The target is an HTH hxlR-type domain-containing protein from Legionellales.

Target sequence: MSHPHYSVYNEKCPSQNVLEGISDKWSILVISLLSQKIYRFGELKREIGGISPKMLTQTLLKLERYGFVQRQSYPVLPMKVEYSLTRLGKELSAILVLLTRWTETNMDKIINAEKTFCEQRLGCHA

Starting nanobody, numbered sequentially along the chain: QVQLQESGGGLVQPGGSLRLSCAASGFTVSSSEMNWVRQAPGEGREWVSSINPGGGSTYYADSVKGRFTIARDNVKNTLYLLMDSLKSDDTAVYYCARDTTKNPADEIAKFSWGQGTQVTVSS

Predicted complex (target, then binder):
């Protein structure tokens, strides 16, 4: 029995599409919130500053399609719809949460590097 | 056309067992969240069990946990509820329900329902 060989460096490999799909801002933020608790659509929208309902819808459908997010509902009042991570989604979230925390922790260094670069090169905007 | 048809109900003594079936047509049973719900005489509906699409994680109400098992057969396109250790307060009409909600922005779910099958547990 052999395993398929996937390479994110191969333009014909579907792993490039998956990598692209999980690397966008909205996917990272949705998965990161869902790693903390179960959410409803309106709660996710309120927590993610700047996301439109259309963008959140597209993001949730994509993450559900890839098997990272699952939705649940119950056929008794109030019949609410909830979102959570699958086991595969939880594995991915561990990586993505590290990325978001690294970003937040290193913002002063990044801002300083941007300022230094702009001081050394004309035409740069802050 | 989507249809759900329950069967397998009946009269049983306390401690007995039954297997309920929900034959599905017009969709693949593994593609939707499927539920069992019951309604006792004069009561509101009570959620009993769910099985998720695909990998099929299962969930149970506390009142039936350990006694009931939800399952599906993708070849027969049928949902089951295996009921053991039945008690008189399990007496109800049992319904099969399919989650048909399509839009993630819809915070209130929509369901297709079967007609129900009567389960009566009496000594």

None of these binders has been made or assayed, and all structures and binding effects are computed predictions.

## Mutant 1: Y59→F, D99→E

Binder Y59, in CDR2, rests against target Q72, while D99, in CDR3, forms a salt bridge with target R71 and a hydrogen bond to S73. If both mutations are introduced, predicted binding stays about the same, so the starting design remains the template. E99 keeps the salt bridge without the hydrogen bond, F59 only grazes Q72, and binder A109 stops packing against target M79. The conserved charge may cushion these losses.

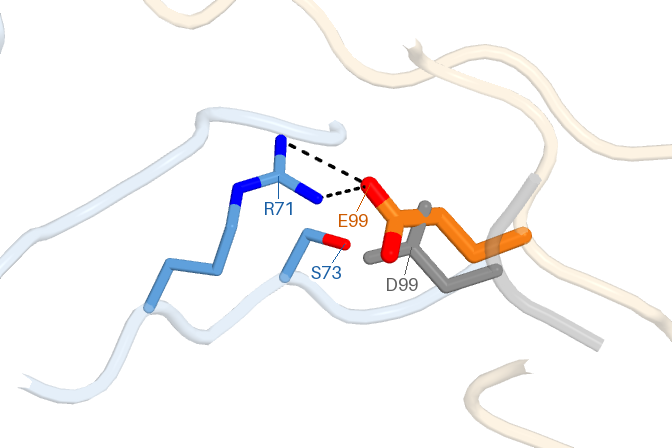
D99→E beside target R71 and S73, with the old side chain gray, the new one orange and target residues blue. In every panel, a dashed line is a polar contact in that particular model; the description keeps to bonds found in a majority of the models.

## Mutant 2: S50→M, A97→L, F111→W

In the binder's CDR2, S50 brushes target Y74. In CDR3, A97 contacts target P75, and F111 lies against S73, Y74, P75 and M79. The predicted outcome for target engagement is a large loss. No reliable binding pose emerges. All three side chains grow, which may overcrowd the fit around Y74 and P75.

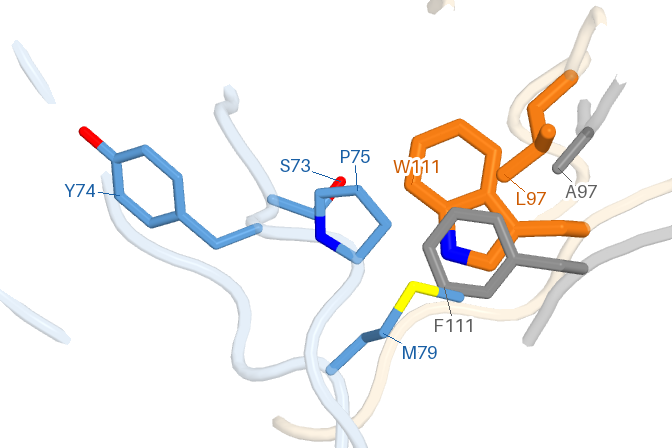
F111→W and A97→L with target S73, Y74, P75 and M79.

## Mutant 3: N52→K, P104→F, E107→M

Binder N52 (CDR2) hydrogen-bonds to target Q72. P104 (CDR3) nestles against target F41, T57, L60 and L61, with its backbone bonded to Y83, and binder E107 hydrogen-bonds to the target backbone at G42 and V81. The modelled interaction loses much of its strength against the template. The binder cannot be placed with confidence, possibly because phenylalanine is too bulky for the proline's site or because polar contacts are sacrificed.

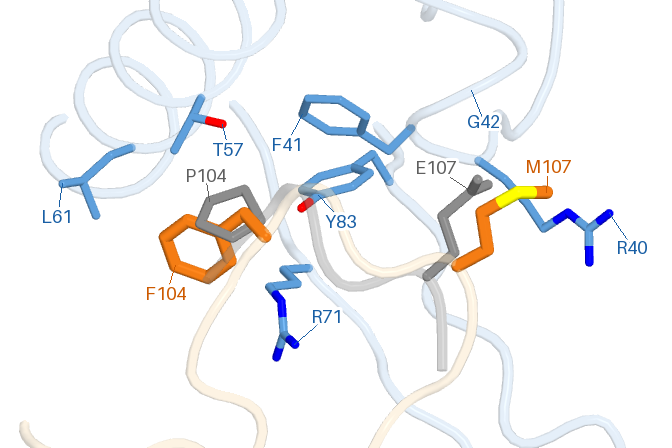
P104→F and E107→M among target residues including F41, G42, T57, L61 and Y83.

## Mutant 4: S50→R, E107→D, F111→Y

Binder S50 skims target Y74, E107 bonds to target G42 and V81, and F111 covers target S73–P75 and M79. As far as predicted binding goes, the combination is detrimental.

R50 lies against target Q72 and Y74. D107 keeps the V81 bond but exchanges G42 for a salt bridge and backbone hydrogen bond with target R40, and Y111 hydrogen-bonds to target S73 and the Y74 backbone. Binder E33, however, loses its bond to S73. The new polar contacts may not repay the cost of removing these groups from water.

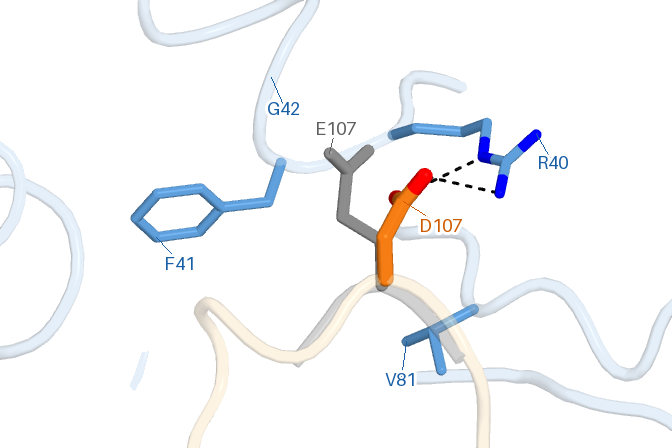
E107→D with target R40, F41, G42 and V81.

## Mutant 5: D99→K, T101→W

Both CDR3 residues meet target R71, D99 through its salt bridge and T101 by packing. If these mutations are introduced, binding is expected to weaken sharply. The complex has no dependable pose. Lysine puts a positive charge beside the arginine, so repulsion is plausible, and tryptophan may add crowding.

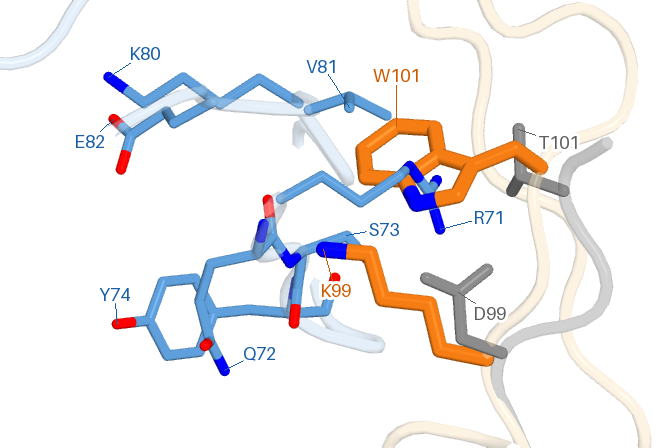
D99→K and T101→W overlaid on the template's pose, with target residues including R71, S73 and V81.

## Mutant 6: D99→E, A105→E, I108→E

Within the binder's CDR3, D99 pairs with target R71, A105 contacts target F41, and I108 lightly touches target P78, M79 and V81. The computed outcome is a large loss of engagement, with no clear pose. Since E99 is tolerated in mutant 1, suspicion falls on the charges introduced beside nonpolar surface at 105 and 108.

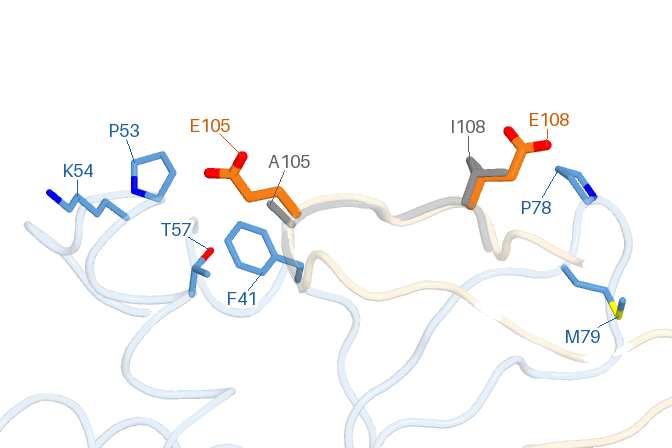
A105→E and I108→E with target F41, P53, K54, T57, P78 and M79.

## Mutant 7: A105→M, E107→L

Binder A105 sits against target F41, and E107 bonds to the target backbone at G42 and V81. This variant's predicted interaction is far weaker than the template's, and its geometry is uncertain. Leucine cannot make side-chain hydrogen bonds, and methionine may not fit beside F41; either could unsettle CDR3.

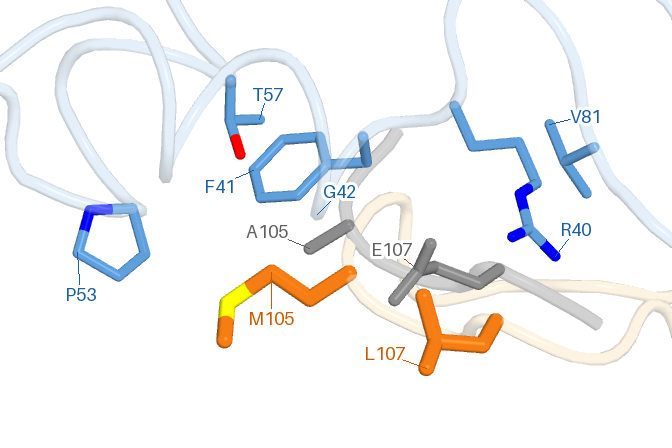
E107→L and A105→M near target R40, F41, G42 and V81.

## Mutant 8: E33→Q, D99→F

Binder E33 (CDR1) and D99 both hydrogen-bond to target S73, and D99 also pairs with target R71. For predicted binding, these mutations are beneficial, and the mutant becomes the template.

F99 packs against target R71, S73 and V81, Q33 makes only glancing contact with R71–S73, and binder K102 gains a backbone hydrogen bond to R71. Aromatic packing may compensate for the salt bridge, or removing acidic groups clustered at S73 may help. The two contributions cannot be separated.

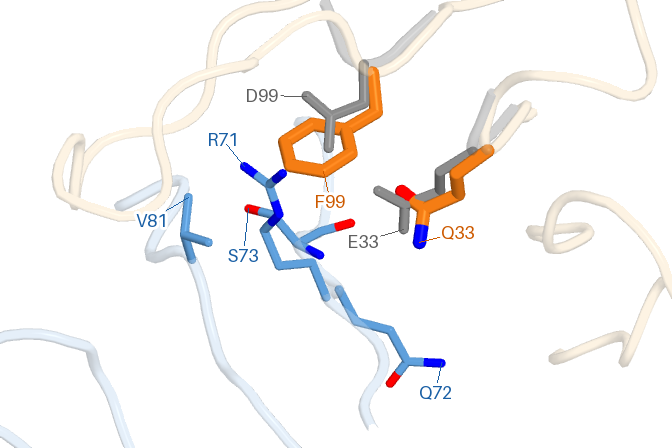
D99→F and E33→Q with target R71, Q72, S73 and V81.

## Mutant 9: N35→S, I108→M, A109→H

Binder N35 (CDR1) contacts target P75, and I108 grazes target P78, M79 and V81. Binder A109 leans on M79 and shares a backbone hydrogen bond with it. If all three are mutated, predicted binding weakens greatly. No trustworthy pose results, perhaps because histidine disturbs the close backbone approach or serine leaves P75 less supported.

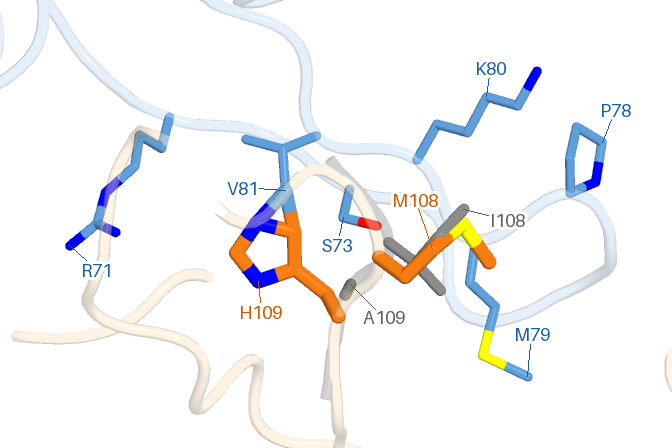
A109→H and I108→M with target R71, S73 and P78–V81.

## Mutant 10: T101→E, N103→W, P104→A

In the template's CDR3, T101 makes a backbone hydrogen bond with target R71, N103 brushes target T57 and R71, and P104 fits against target F41, T57, L60, L61 and R71. The expected outcome for engagement is a large loss. With the pose unresolved, reduced packing at 104 and excess bulk at 103 are only possible explanations.

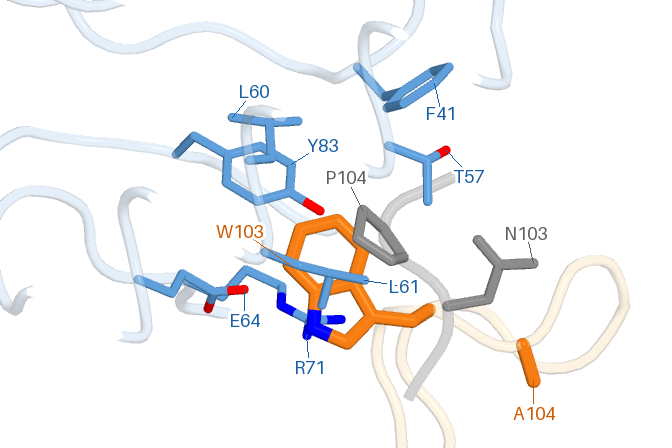
P104→A and N103→W overlaid on the template's pose, near target F41, T57, L61 and R71.

## Mutant 11: N35→Y, P104→A, D106→S

Binder N35 touches target P75, P104 occupies the largely nonpolar patch on the target's helices, and D106 (CDR3) just reaches target V81. The modelled interaction loses strength against the template.

A104 retains target T57, L61 and the backbone bond to Y83 but gives up F41, L60 and R71. Y35 bonds to the target S73 backbone and packs against S73 and P75, while binder W47 loses P75 and N103 gains a backbone bond to R71. The lost packing probably outweighs these additions.

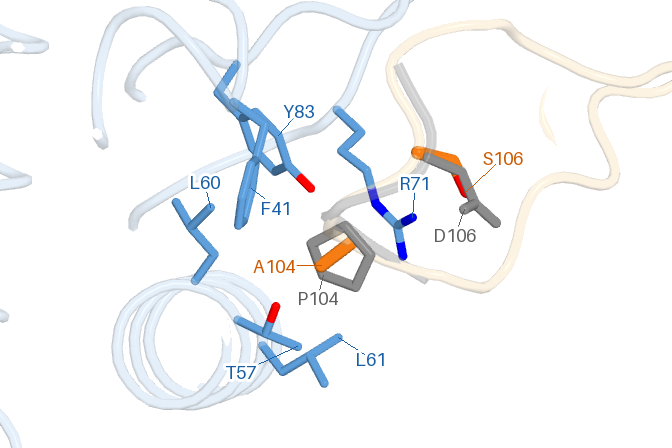
P104→A and D106→S with target F41, T57, L60, L61, R71 and Y83.

## Mutant 12: S57→F, A105→G

Binder S57 (CDR2) has no consistent partner, and A105 rests on target F41. As far as computed binding goes, the pair is strongly detrimental. F57 contacts target R87, G105 only skims F41 and T57, and binder Q33 gains a hydrogen bond to the target S73 backbone. Glycine may loosen CDR3 in this template, but the contacts do not explain so large a loss.

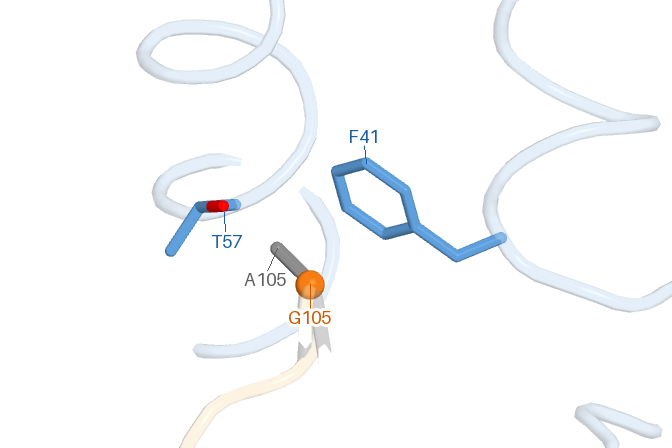
A105→G beside target F41 and T57.

## Mutant 13: A105→M, E107→Y, F111→M

Binder A105 and E107 both contact target F41, E107 also pairs with the target V81 backbone, and F111 covers target S73–P75 and M79. If these mutations are introduced, binding is predicted to fall steeply. No convincing pose is found. Larger residues may crowd F41, and methionine lacks the flat ring that lay against P75.

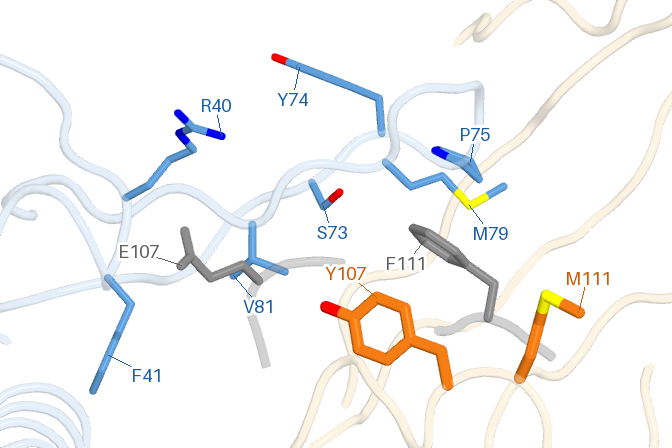
E107→Y and F111→M overlaid on the template's pose, near target F41, Y74, P75 and M79.

## Mutant 14: P104→V, E107→M, F111→L

These CDR3 residues span the site: P104 meets the target's helical patch, E107 meets target F41 and V81, and F111 meets the stretch around target P75. The predicted outcome is a large loss, without a well-defined complex. All the replacements are hydrophobic, which suggests that nonpolar character cannot substitute for shape and loop rigidity.

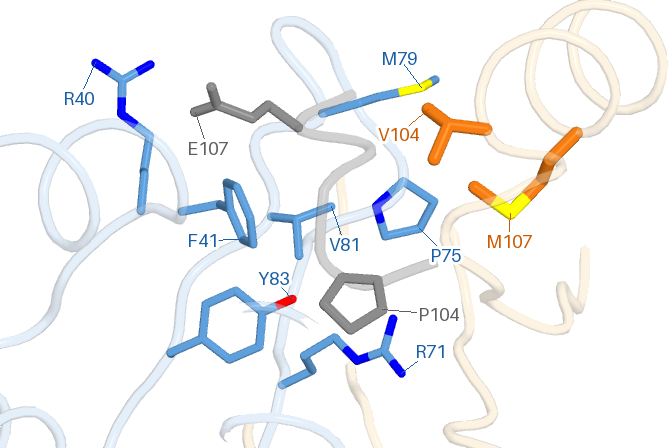
P104→V and E107→M overlaid on the template's pose, near target R40, F41, V81 and Y83.

## Mutant 15: N35→R, A105→D, I108→L

Binder N35 contacts target P75, A105 contacts target F41, and I108 lies at the edge of target P78, M79 and V81. The computed interaction is much weaker than the template's, and no pose is reliable. Placing charged groups against nonpolar P75 and F41 is a likely penalty.

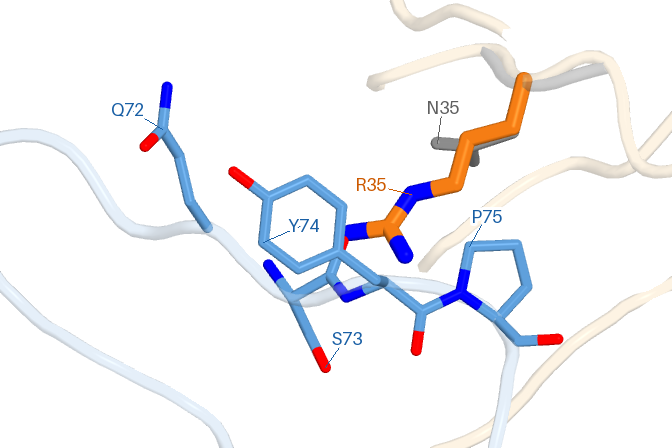
N35→R overlaid on the template's pose, with target Q72, S73, Y74 and P75.

## Mutant 16: S50→Y, Y59→V, E107→I

Binder S50 lightly touches target Y74, Y59 grazes target Q70 and Q72, and E107 engages target F41 and V81. For predicted binding, this set is highly detrimental. The binding mode is uncertain. Tyrosine may be too large at 50, and β-branched isoleucine may fit poorly where glutamate lay near target R40.

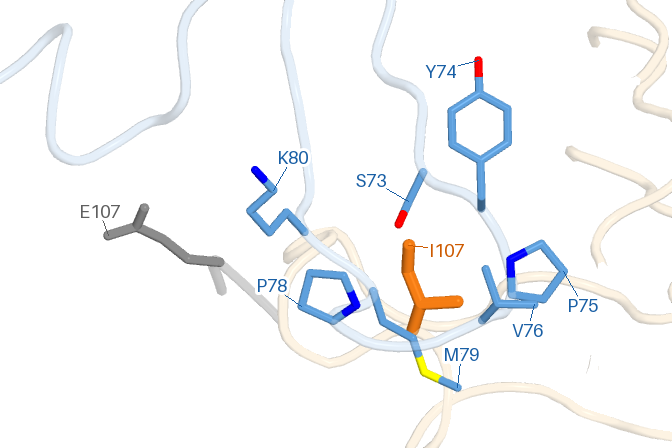
E107→I overlaid on the template's pose, with target S73–V76 and P78–K80.

## Mutant 17: S57→F, Y59→L, F99→D

Binder S57 lacks a stable contact, Y59 grazes target Q70 and Q72, and F99 lies against target R71, S73 and V81. If these mutations are introduced, predicted binding improves. This mutant, which retains Q33, becomes the template.

F57 packs against target Q70, L59 against Q72 and Y74, and D99 restores the R71 salt bridge and S73 hydrogen bond. Binder Q33 now bonds to the side chain and backbone of S73, and binder S50 to Q72. Binder T101 and K102 lose their backbone bonds to R71, and P104 loses target F41.

Aspartate may work better beside neutral Q33 than beside the original glutamate. F57 also occurs in the much weaker mutant 12, so its effect may depend on the accompanying mutations.

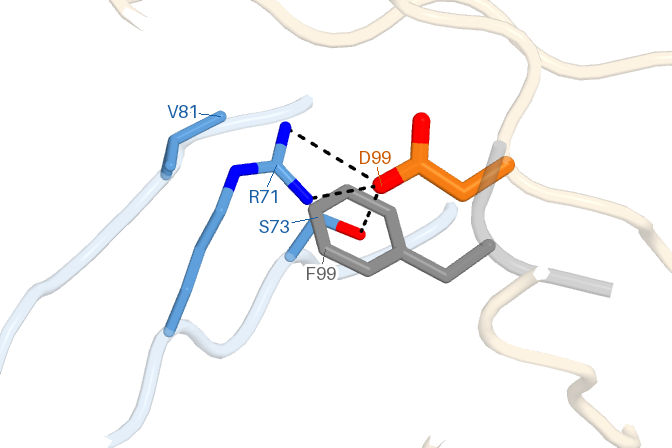
F99→D with target R71, S73 and V81.

## Mutant 18: L59→I, A105→G, A109→P

Binder L59 rests on target Q72 and Y74, A105 contacts target F41, and A109 shares a backbone hydrogen bond with target M79. The predicted outcome for engagement is an improvement, and all three mutations are kept.

P109, which has no amide hydrogen, forgoes that bond but packs against target S73, M79, K80 and V81. I59 and G105 make only faint contacts. Binder V37 gains packing with target V76, N52 a hydrogen bond to target Q70, and P104 a backbone bond to target R71, while A97 loses target P75. Proline's broader contact and rigidity may offset the flexible glycine, unlike in mutant 12, although no variant isolates this effect.

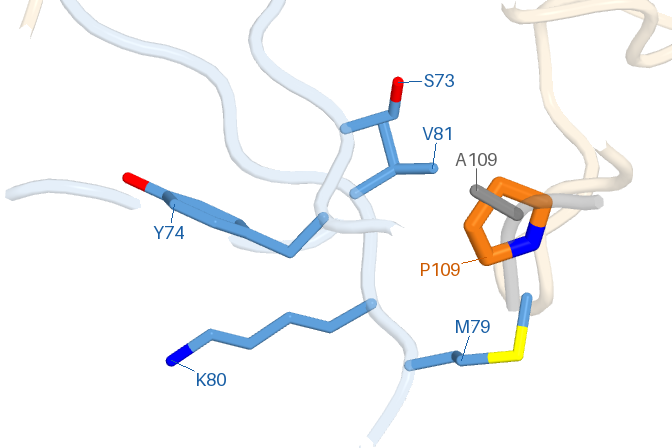
A109→P with target S73, Y74, M79, K80 and V81.

## The resulting design and what the target favors

Mutant 18 is the best design overall and is predicted to bind far better than the start, with a confidently modelled interface. It carries E33→Q, S57→F, Y59→I, A105→G and A109→P.

Final sequence: QVQLQESGGGLVQPGGSLRLSCAASGFTVSSSQMNWVRQAPGEGREWVSSINPGGGFTIYADSVKGRFTIARDNVKNTLYLLMDSLKSDDTAVYYCARDTTKNPGDEIPKFSWGQGTQVTVSS

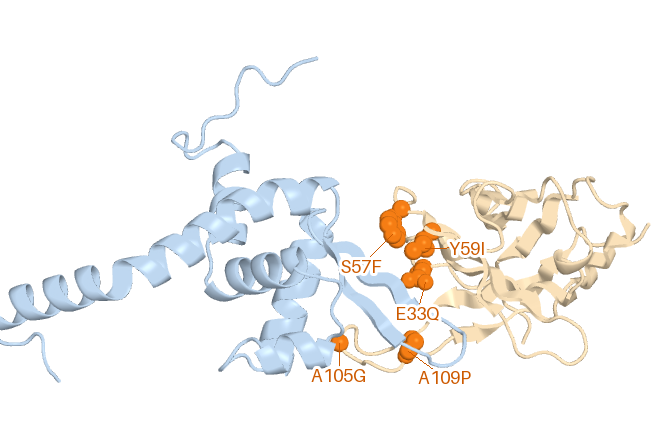
The final complex, with the target pale blue, the binder pale orange and side chains that differ from the start as orange spheres.

Along the target's Q70–Y74 strand, the predictions favor a mainly polar binder surface: neutral Q33, small S50 and N52 for hydrogen bonds, and D99 opposite target R71, with binder F57 packing at the edge. Phenylalanine is also accommodated at 99 alongside Q33. Around target P75, they favor close, largely nonpolar packing from binder N35, F111 and framework residues V37, W47 and W113.

In CDR3, they favor proline at 104 against target T57 and L61, proline at 109 against target M79–V81, and a small residue at 105. Glutamate suits 107, where it reaches target R40 and G42 while its backbone pairs with V81.

The predictions disfavor designs with a positive charge at 99, bulky or acidic residues at 105, larger residues at 50, or replacements of N35, P104, E107, I108 or F111. Because these mutations always occur in combination, each is a warning about a position rather than a proven individual effect.